Biochemist: The target is a phage tail assembly protein from Hyphomicrobiales: MTKFLDLDAVTAKAEFTVKLNGTEHKLKIASVETFIQNQKEIEKLSLAATAAEELEVVIGIIKRAFPTMPEKEIRGLNLIQLEAIKDFALSANGEKVEPAEGEAPAEGNG

The starting antibody Fv, numbered sequentially along each chain, is: VH: QITLKESGPTLVKPTQTLTLTCTVSGFSVSESAVNWIRQPPGKALEWLGVIRWFGFKFYNAAFMSRLTITKDNSKNQVVLTMNNMDPVDTATYYCARFQEDERQTGLEYWGQGTLVTVSS VL: DIQMTQSPSSLSASVGDRVTITCKASQDVSSYFAWYQQKPGKAPKLLIYDATSLYTGVPDRFSGSGYGTDFTFTISSLQPEDIATYFCQQSHGNSLTFGQGTKLEIK

Co-folded model of the target and the binder:
Amino acid sequence: MTKFLDLDAVTAKAEFTVKLNGTEHKLKIASVETFIQNQKEIEKLSLAATAAEELEVVIGIIKRAFPTMPEKEIRGLNLIQLEAIKDFALSANGEKVEPAEGEAPAEGNG
Amino acid sequence: QITLKESGPTLVKPTQTLTLTCTVSGFSVSESAVNWIRQPPGKALEWLGVIRWFGFKFYNAAFMSRLTITKDNSKNQVVLTMNNMDPVDTATYYCARFQEDERQTGLEYWGQGTLVTVSS
Amino acid sequence: DIQMTQSPSSLSASVGDRVTITCKASQDVSSYFAWYQQKPGKAPKLLIYDATSLYTGVPDRFSGSGYGTDFTFTISSLQPEDIATYFCQQSHGNSLTFGQGTKLEIK
Repeated sequence: MTKFLDLDAVTAKAEFTVKLNGTEHKLKIASVETFIQNQKEIEKLSLAATAAEELEVVIGIIKRAFPTMPEKEIRGLNLIQLEAIKDFALSANGEKVEPAEGEAPAEGNG
Repeated sequence: QITLKESGPTLVKPTQTLTLTCTVSGFSVSESAVNWIRQPPGKALEWLGVIRWFGFKFYNAAFMSRLTITKDNSKNQVVLTMNNMDPVDTATYYCARFQEDERQTGLEYWGQGTLVTVSS
Repeated sequence: DIQMTQSPSSLSASVGDRVTITCKASQDVSSYFAWYQQKPGKAPKLLIYDATSLYTGVPDRFSGSGYGTDFTFTISSLQPEDIATYFCQQSHGNSLTFGQGTKLEIK
């Protein structure tokens, strides 16, 4: 008896875009490798990390999520825009909704 | 000039959720990290956690399962949510930030604190 | 977790005395270390940051020394207004930890 799973049929359906300077940029769905890379960079942050160090982590997340967006344009965003696009990218890649039983999110400290 | 002010309920019943708001002035929460610290009456200070410039968070492991810190950049506010309150959680709750400079080793600005009592 | 063991827990001294308080970290915290003064009913005030640096406006009778795990706070000549509880604090890594405090009284 053979159990079957067709991984090619398991897909995310939502398409997410961000508009910047008149250009629409599509979200690249995060692979396991991308998720691991994002986590590794976040884990290097500590309480002593500077805003500049944290900013480079945010820019890295955005670059991996929107590979068509030029880095110069990412670096030209104000800080509120940067946070918003980071949060949009993480949420849109199926970032885990907080568990119904009240488990704390692990961002930054986990 | 830089100020932080805590606001929220002063009395909470056991098992309820506490929500406290830190309203800041003289700086933007997008440009600084805001910490939550508490002090039970007559006891030592306990750090609860921090939310940083771009929304990354660090929590004290002892509270991590029932603690959430969020911010609202448009209101210049940081919000502490703590589930399942118990009488041992009775404390004065402070919000505070590190020095502005590249050295983040000391909490320079503190709110005046708000006493939260947890009792039936 | 990094524990901070502060000594002594309480201390009585006369005006003009040299006062020394120590704090030991359970792990190396480099210079990510601070000292605070707290008076009853008030929020703590920062005195020393980066282990040895005097915060702006703090009298120079206060000083801090140490690096790594062993830190010392000194008041060179105790004044009446120095009655308070003093706390050490580390911020190395992903947690911020306070010492238990030292209550300082005037004889």

Structural biologist: All structures and binding outcomes here are computed predictions, and none has been measured.

Biochemist: The first variant changes VL glycine 93 to phenylalanine. I claim it binds better than the starting sequence. Agree or disagree?

Structural biologist: Disagree; it's predicted to be about equal, so glycine stays. Either residue hydrogen-bonds to target Leu47 backbone to backbone, which needs no side chain.

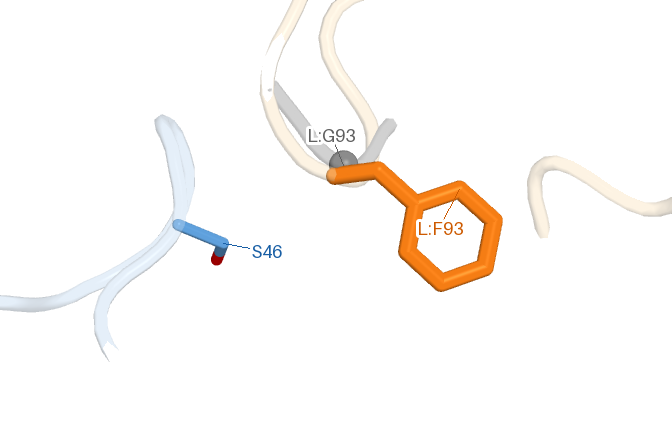
VL glycine 93 to phenylalanine near target Ser46, with the old residue gray, the new orange and the target blue. Here and below, any dashes link polar atoms that lie close in one sampled model; a bond that most other predictions lack is treated as absent in the text.

Biochemist: Does VH phenylalanine 54 to aspartate undermine the parent sequence?

Structural biologist: Yes, predicted binding is far worse. The ring lies against target Glu54, Leu55, Val58 and Leu79. Aspartate loses both leucines and brings a negative charge near target Glu54, and the pose shifts. Repulsion and lost hydrophobic packing probably both hurt.

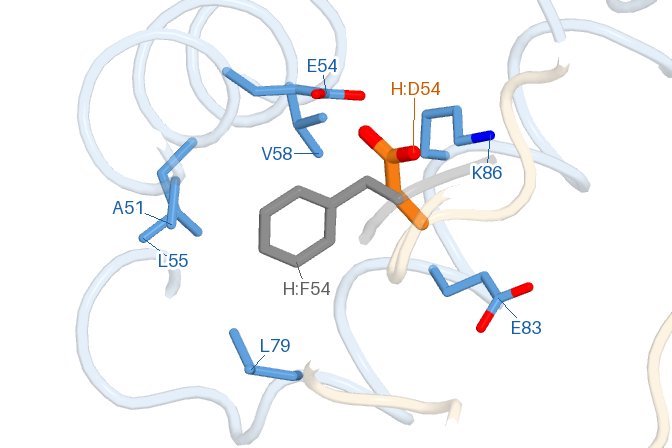
VH phenylalanine 54 to aspartate, with target Glu54, Leu55, Val58 and Leu79.

Biochemist: After VL asparagine 94 to lysine, how well does it bind?

Structural biologist: Better, by prediction, and this becomes the parent sequence. Asparagine only grazes the target loop from Leu45 to Leu47. In a shifted pose, the longer lysine hydrogen-bonds to the backbone of target Glu43 and Leu45.

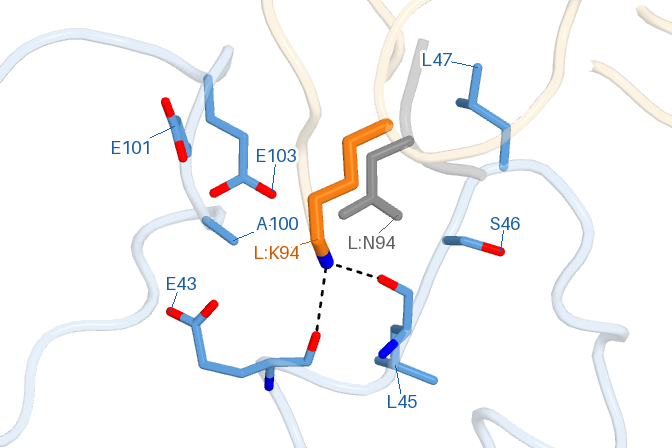
VL asparagine 94 to lysine, with target Glu43, Leu45, Ser46 and Leu47.

Biochemist: Suppose I say VH phenylalanine 56 to arginine makes a better binder.

Structural biologist: I disagree; it's predicted to be far worse. Phenylalanine contacts target Ile42, Leu45, Val58, Lys86 and Val97, and arginine keeps only Ile42. Its new hydrogen bond to that backbone apparently cannot replace the largely nonpolar packing.

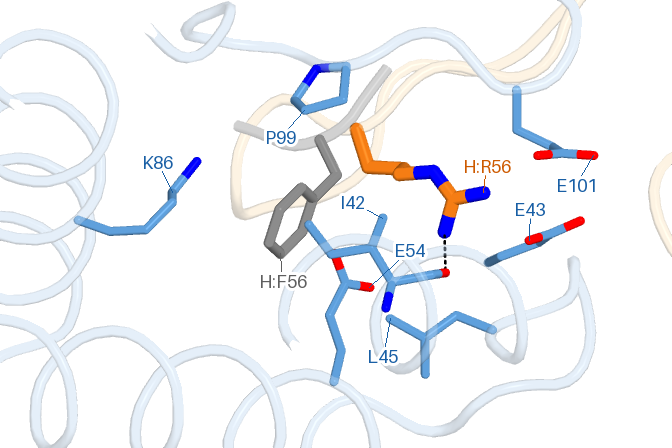
VH phenylalanine 56 to arginine, with target Ile42, Leu45 and Lys86.

Biochemist: Does VH phenylalanine 58 to methionine weaken the interface?

Structural biologist: No, it keeps pace in the prediction, though it isn't adopted. Methionine covers the same target stretch, Leu45 to Leu47, so a ring seems unnecessary.

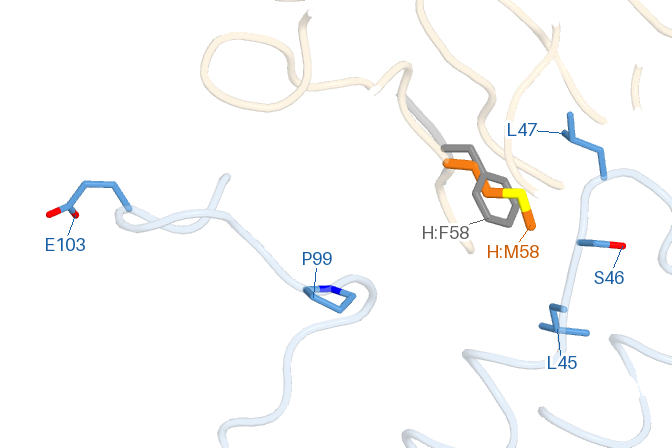
VH phenylalanine 58 to methionine, with target Leu45, Ser46 and Leu47.

Biochemist: How is binding after VH serine 30 to threonine, glycine 55 to alanine and phenylalanine 56 to methionine, plus VL tyrosine 32 to leucine?

Structural biologist: Predicted to be worse. VH Ala55 picks up target Glu83, VL Leu32 keeps target Ala48, and VH Thr30 makes little contact. VH Met56 gains target Glu54 but loses Leu45, Val58 and Lys86. That loss is a plausible cause, although no substitution is isolated.

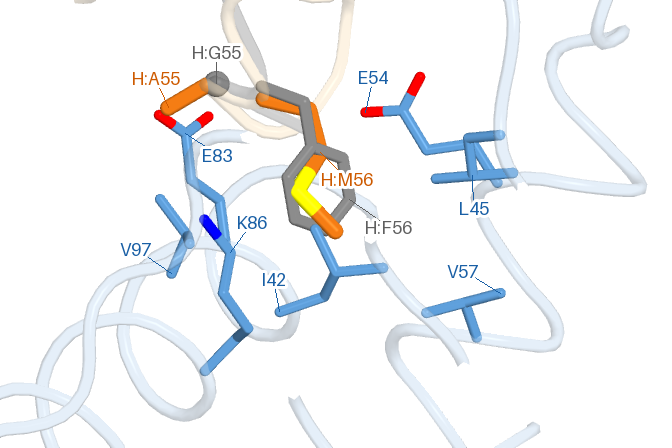
VH phenylalanine 56 to methionine and glycine 55 to alanine, with target Ile42, Glu54, Glu83 and Val97.

Biochemist: My next claim is that VH phenylalanine 54 to methionine beats the parent sequence. Do you agree?

Structural biologist: I agree; it's modelled to bind better and is carried forward. The pose shifts, and methionine keeps the ring's partners while adding packing against target Glu83 and a backbone hydrogen bond to target Glu54. A flexible hydrophobic chain may fit this helical surface more closely.

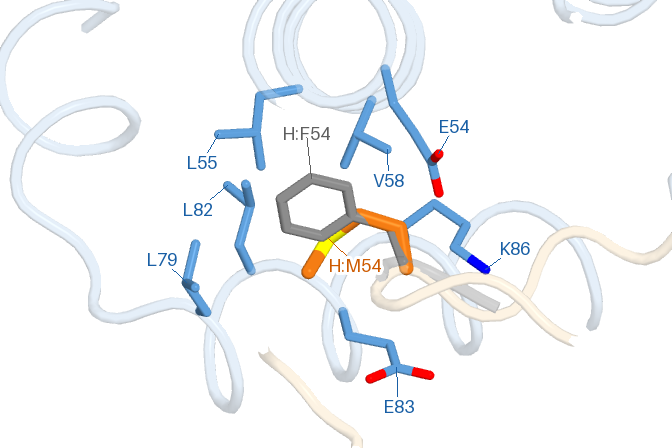
VH phenylalanine 54 to methionine, with target Glu54, Leu55, Val58, Leu79 and Glu83.

Biochemist: Does VL lysine 94 to phenylalanine undermine what the parent sequence does well?

Structural biologist: Yes, predicted binding falls. The ring rests on target Leu45 and Ser46, but cannot supply lysine's hydrogen bond to the target Glu43 backbone. Its bulk may also suit this spot poorly.

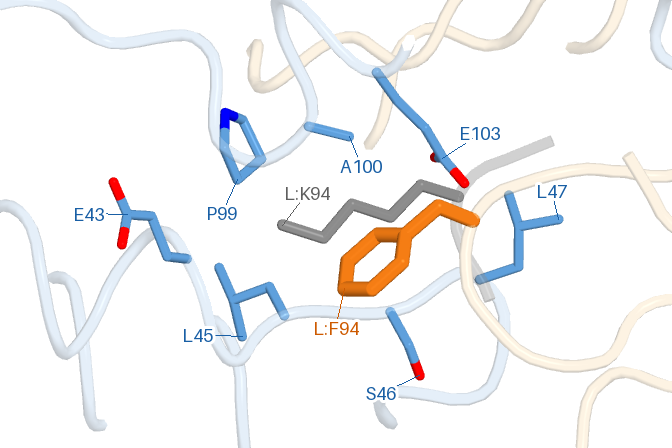
VL lysine 94 to phenylalanine, with target Glu43, Leu45 and Ser46.

Biochemist: How well does it bind with VL serine 95 to histidine?

Structural biologist: It's expected to bind about as well as before, so serine stays. Both residues merely brush target Leu47.

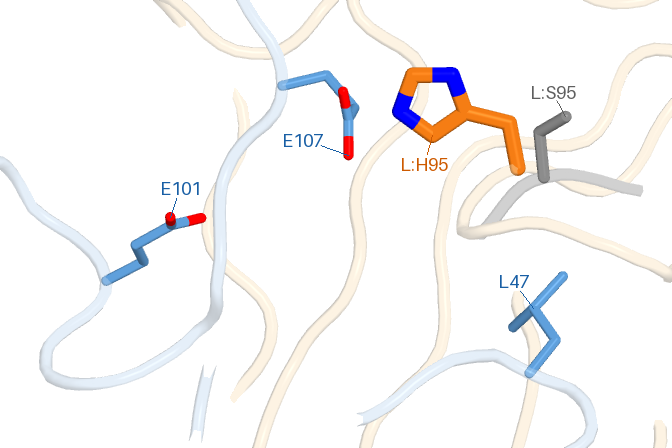
VL serine 95 to histidine, with target Leu47, Glu101 and Glu107.

Biochemist: Take VH serine 30 to isoleucine, tryptophan 53 to glycine, phenylalanine 58 to methionine and glutamine 104 to asparagine together. A better binder: agree or disagree?

Structural biologist: Agree; predicted binding improves, and all four enter the parent sequence. In a shifted pose, VH Ile30 packs against target Leu79, Ile80 and Glu83, where serine hardly reaches. VH Asn104 hydrogen-bonds to the backbone of target Leu47 and Ala49, which glutamine only skims. These gains may outweigh losing tryptophan's packing on target Thr50, Ala51 and Glu54. VH Met58 keeps target Ser46 and Leu47 and is about neutral in its earlier variant. No single substitution can take the credit.

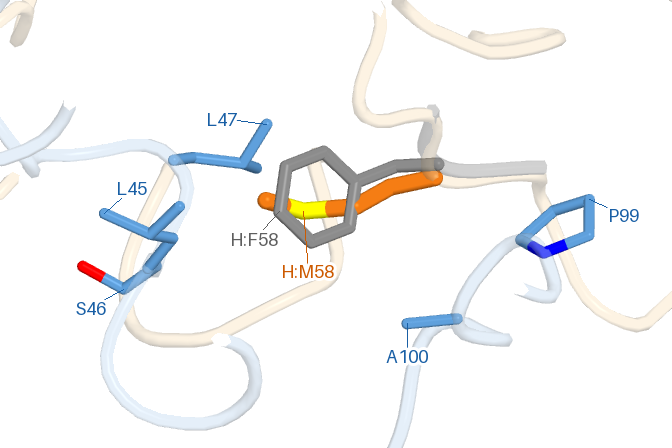
VH phenylalanine 58 to methionine, with target Leu45, Ser46, Leu47 and Pro99.

Biochemist: Does combining VH arginine 52 to methionine, methionine 54 to isoleucine, methionine 58 to isoleucine and glutamate 108 to aspartate set it back?

Structural biologist: Yes, predicted binding is far worse. VH Met52 loses arginine's salt bridge to target Glu54 and its hydrogen bonds to the backbone of target Ser46, Ala49 and Thr50. VH Ile54 loses target Leu79, VH Ile58 keeps the same partners, and VH Asp108 makes no lasting contact. The polar losses stand out, but the causes can't be separated here.

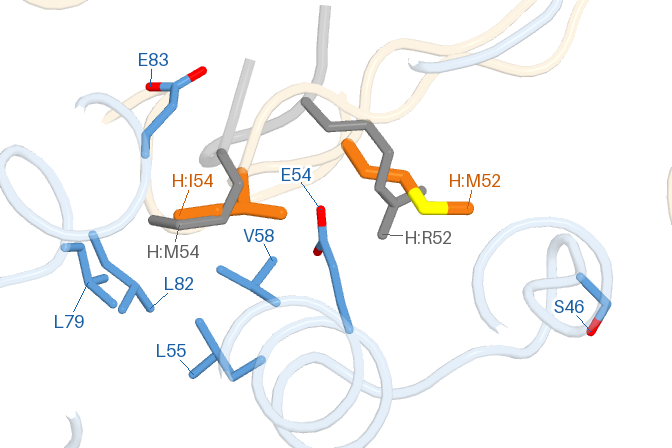
VH methionine 54 to isoleucine and arginine 52 to methionine, with target Ser46, Glu54 and Leu79.

Biochemist: Where does VL lysine 94 to valine leave binding?

Structural biologist: About level in the prediction, so lysine remains. Valine gives up the hydrogen bonds to target Glu43 and Leu45 and instead touches target Glu101 and Gly102. Those bonds seem replaceable, so their loss alone probably doesn't explain the phenylalanine result.

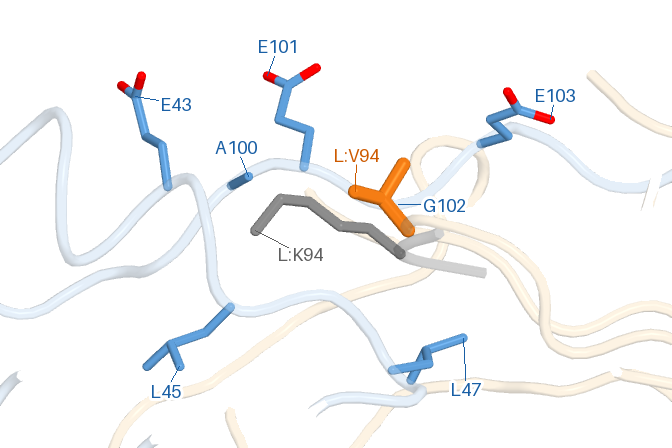
VL lysine 94 to valine, with target Glu43, Leu45, Glu101 and Gly102.

Biochemist: Say I claim an improvement from VH arginine 52 to methionine with VL serine 30 to aspartate, serine 91 to asparagine and leucine 96 to methionine.

Structural biologist: I disagree; computed binding is about equal, and the parent sequence stands. Arginine's salt bridge and hydrogen bonds vanish again, while VL Asp30 and VL Met96 make little or no contact. However, VL Asn91 meets target Leu47, VH Met58 reaches target Leu45, and the VH Gly53 backbone hydrogen-bonds to target Glu54. These may compensate, and in this combination the arginine appears dispensable.

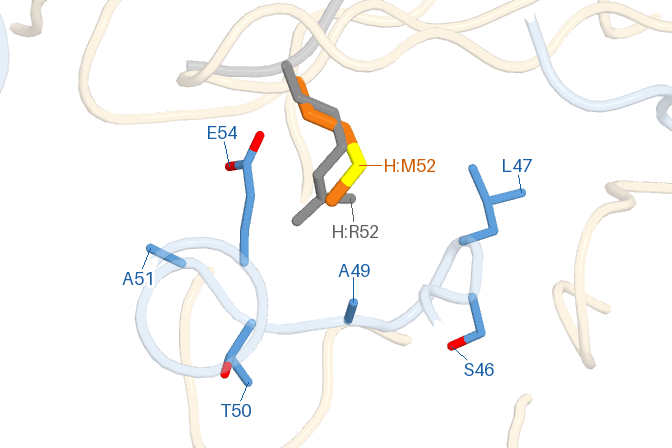
VH arginine 52 to methionine, with target Ser46, Ala49, Thr50 and Glu54.

Biochemist: Does VH lysine 57 to leucine cost anything?

Structural biologist: No, it's predicted to keep pace, and isn't carried forward. Both residues lean on target Pro99. Leucine adds a main-chain hydrogen bond with target Ala100, without evident benefit.

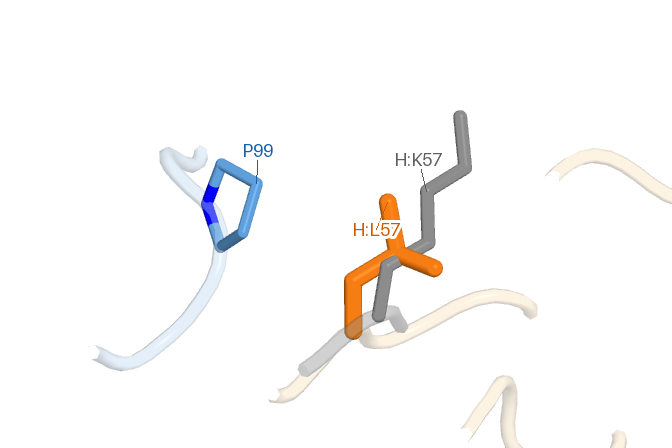
VH lysine 57 to leucine, with target Pro99.

Biochemist: After VH phenylalanine 98 to tyrosine, how well does it bind?

Structural biologist: Much as before, by prediction, so phenylalanine stays. Either ring only skims target Leu47, and the hydroxyl finds no target partner.

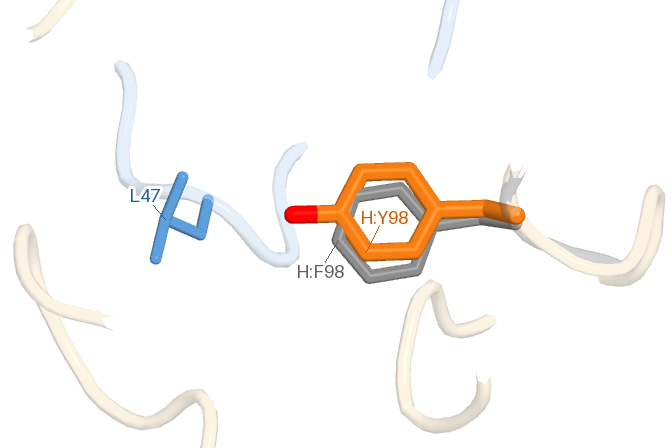
VH phenylalanine 98 to tyrosine, with target Leu47.

Biochemist: Consider VH methionine 54 to isoleucine and methionine 58 to isoleucine, with VL serine 91 to asparagine and serine 95 to threonine. Would you agree that it binds better?

Structural biologist: No, it's predicted to bind worse. VH Ile54 loses target Leu79 and the backbone hydrogen bond to target Glu54, while VH Ile58 trades target Ser46 for Ala100. VL Asn91 and VL Thr95 gain target Leu47 and Gly102, respectively. Both variants with this isoleucine pair fall behind, suggesting that branched chains fit less well, though neither isoleucine appears alone.

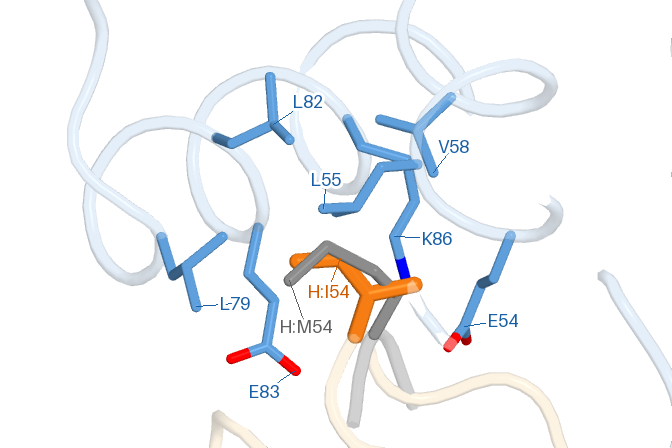
VH methionine 54 to isoleucine, with target Glu54, Leu55, Val58 and Leu79.

Biochemist: Does VL serine 95 to glutamate undermine the parent sequence?

Structural biologist: No, modelled binding holds level, and serine is retained. Glutamate also scarcely reaches target Leu47 and forms no salt bridge with the target.

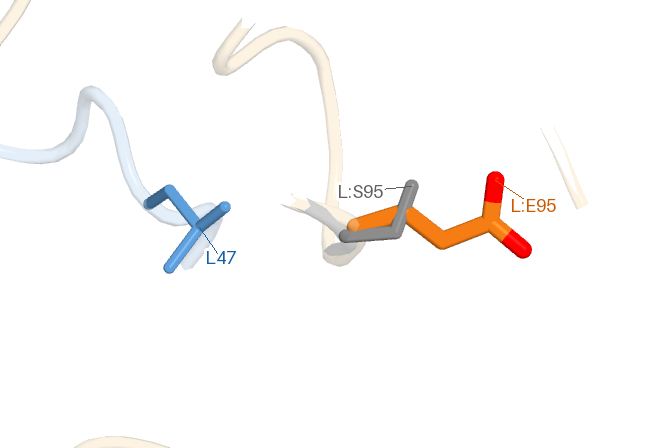
VL serine 95 to glutamate near target Leu47, with the old binder laid onto the new pose.

Biochemist: And how does it bind after VL serine 95 to arginine?

Structural biologist: About as well as before in the prediction, so this isn't adopted either. Arginine reaches target Gly102, but tolerance of either charge suggests a peripheral position.

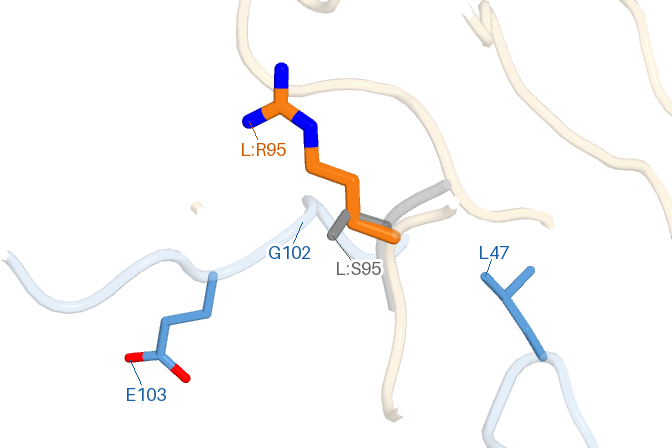
VL serine 95 to arginine, with target Leu47, Gly102 and Glu103.

Biochemist: Which sequence is best overall?

Structural biologist: The one carrying VH Ile30, Gly53, Met54, Met58 and Asn104 with VL Lys94. Its interface is confidently modelled, and it's predicted to bind far better than the start: VH: QITLKESGPTLVKPTQTLTLTCTVSGFSVIESAVNWIRQPPGKALEWLGVIRGMGFKMYNAAFMSRLTITKDNSKNQVVLTMNNMDPVDTATYYCARFQEDERNTGLEYWGQGTLVTVSS VL: DIQMTQSPSSLSASVGDRVTITCKASQDVSSYFAWYQQKPGKAPKLLIYDATSLYTGVPDRFSGSGYGTDFTFTISSLQPEDIATYFCQQSHGKSLTFGQGTKLEIK

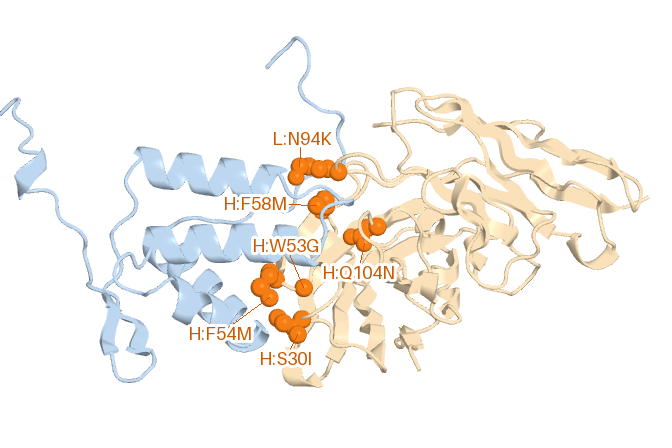
The final complex, with the target pale blue, the binder pale orange and side chains that differ from the start as orange spheres.

Biochemist: What does this target want from a binder?

Structural biologist: The predictions favor hydrophobic side chains in the second VH binding loop: methionine at VH 54 against target Leu55, Val58, Leu79 and Leu82, and phenylalanine at VH 56 against target Ile42, Leu45 and Val58. VH 58 accepts phenylalanine or methionine.

Around these, the favored design hydrogen-bonds to the target backbone between Glu43 and Thr50 through VH Arg52, VH Asn104 and VL Lys94, although the arginine and lysine can be replaced in some settings. VH Arg52 and VH Lys71 also pair with target Glu54 and Glu83, respectively. VH Ile30, beside target Leu79 and Ile80, and VH Asn104 are supported only as part of a group.

The predictions argue most strongly against aspartate at VH 54 and arginine at VH 56, which put charge on nonpolar patches. They also disfavor phenylalanine at VL 94 and, less certainly, paired isoleucines at VH 54 and 58.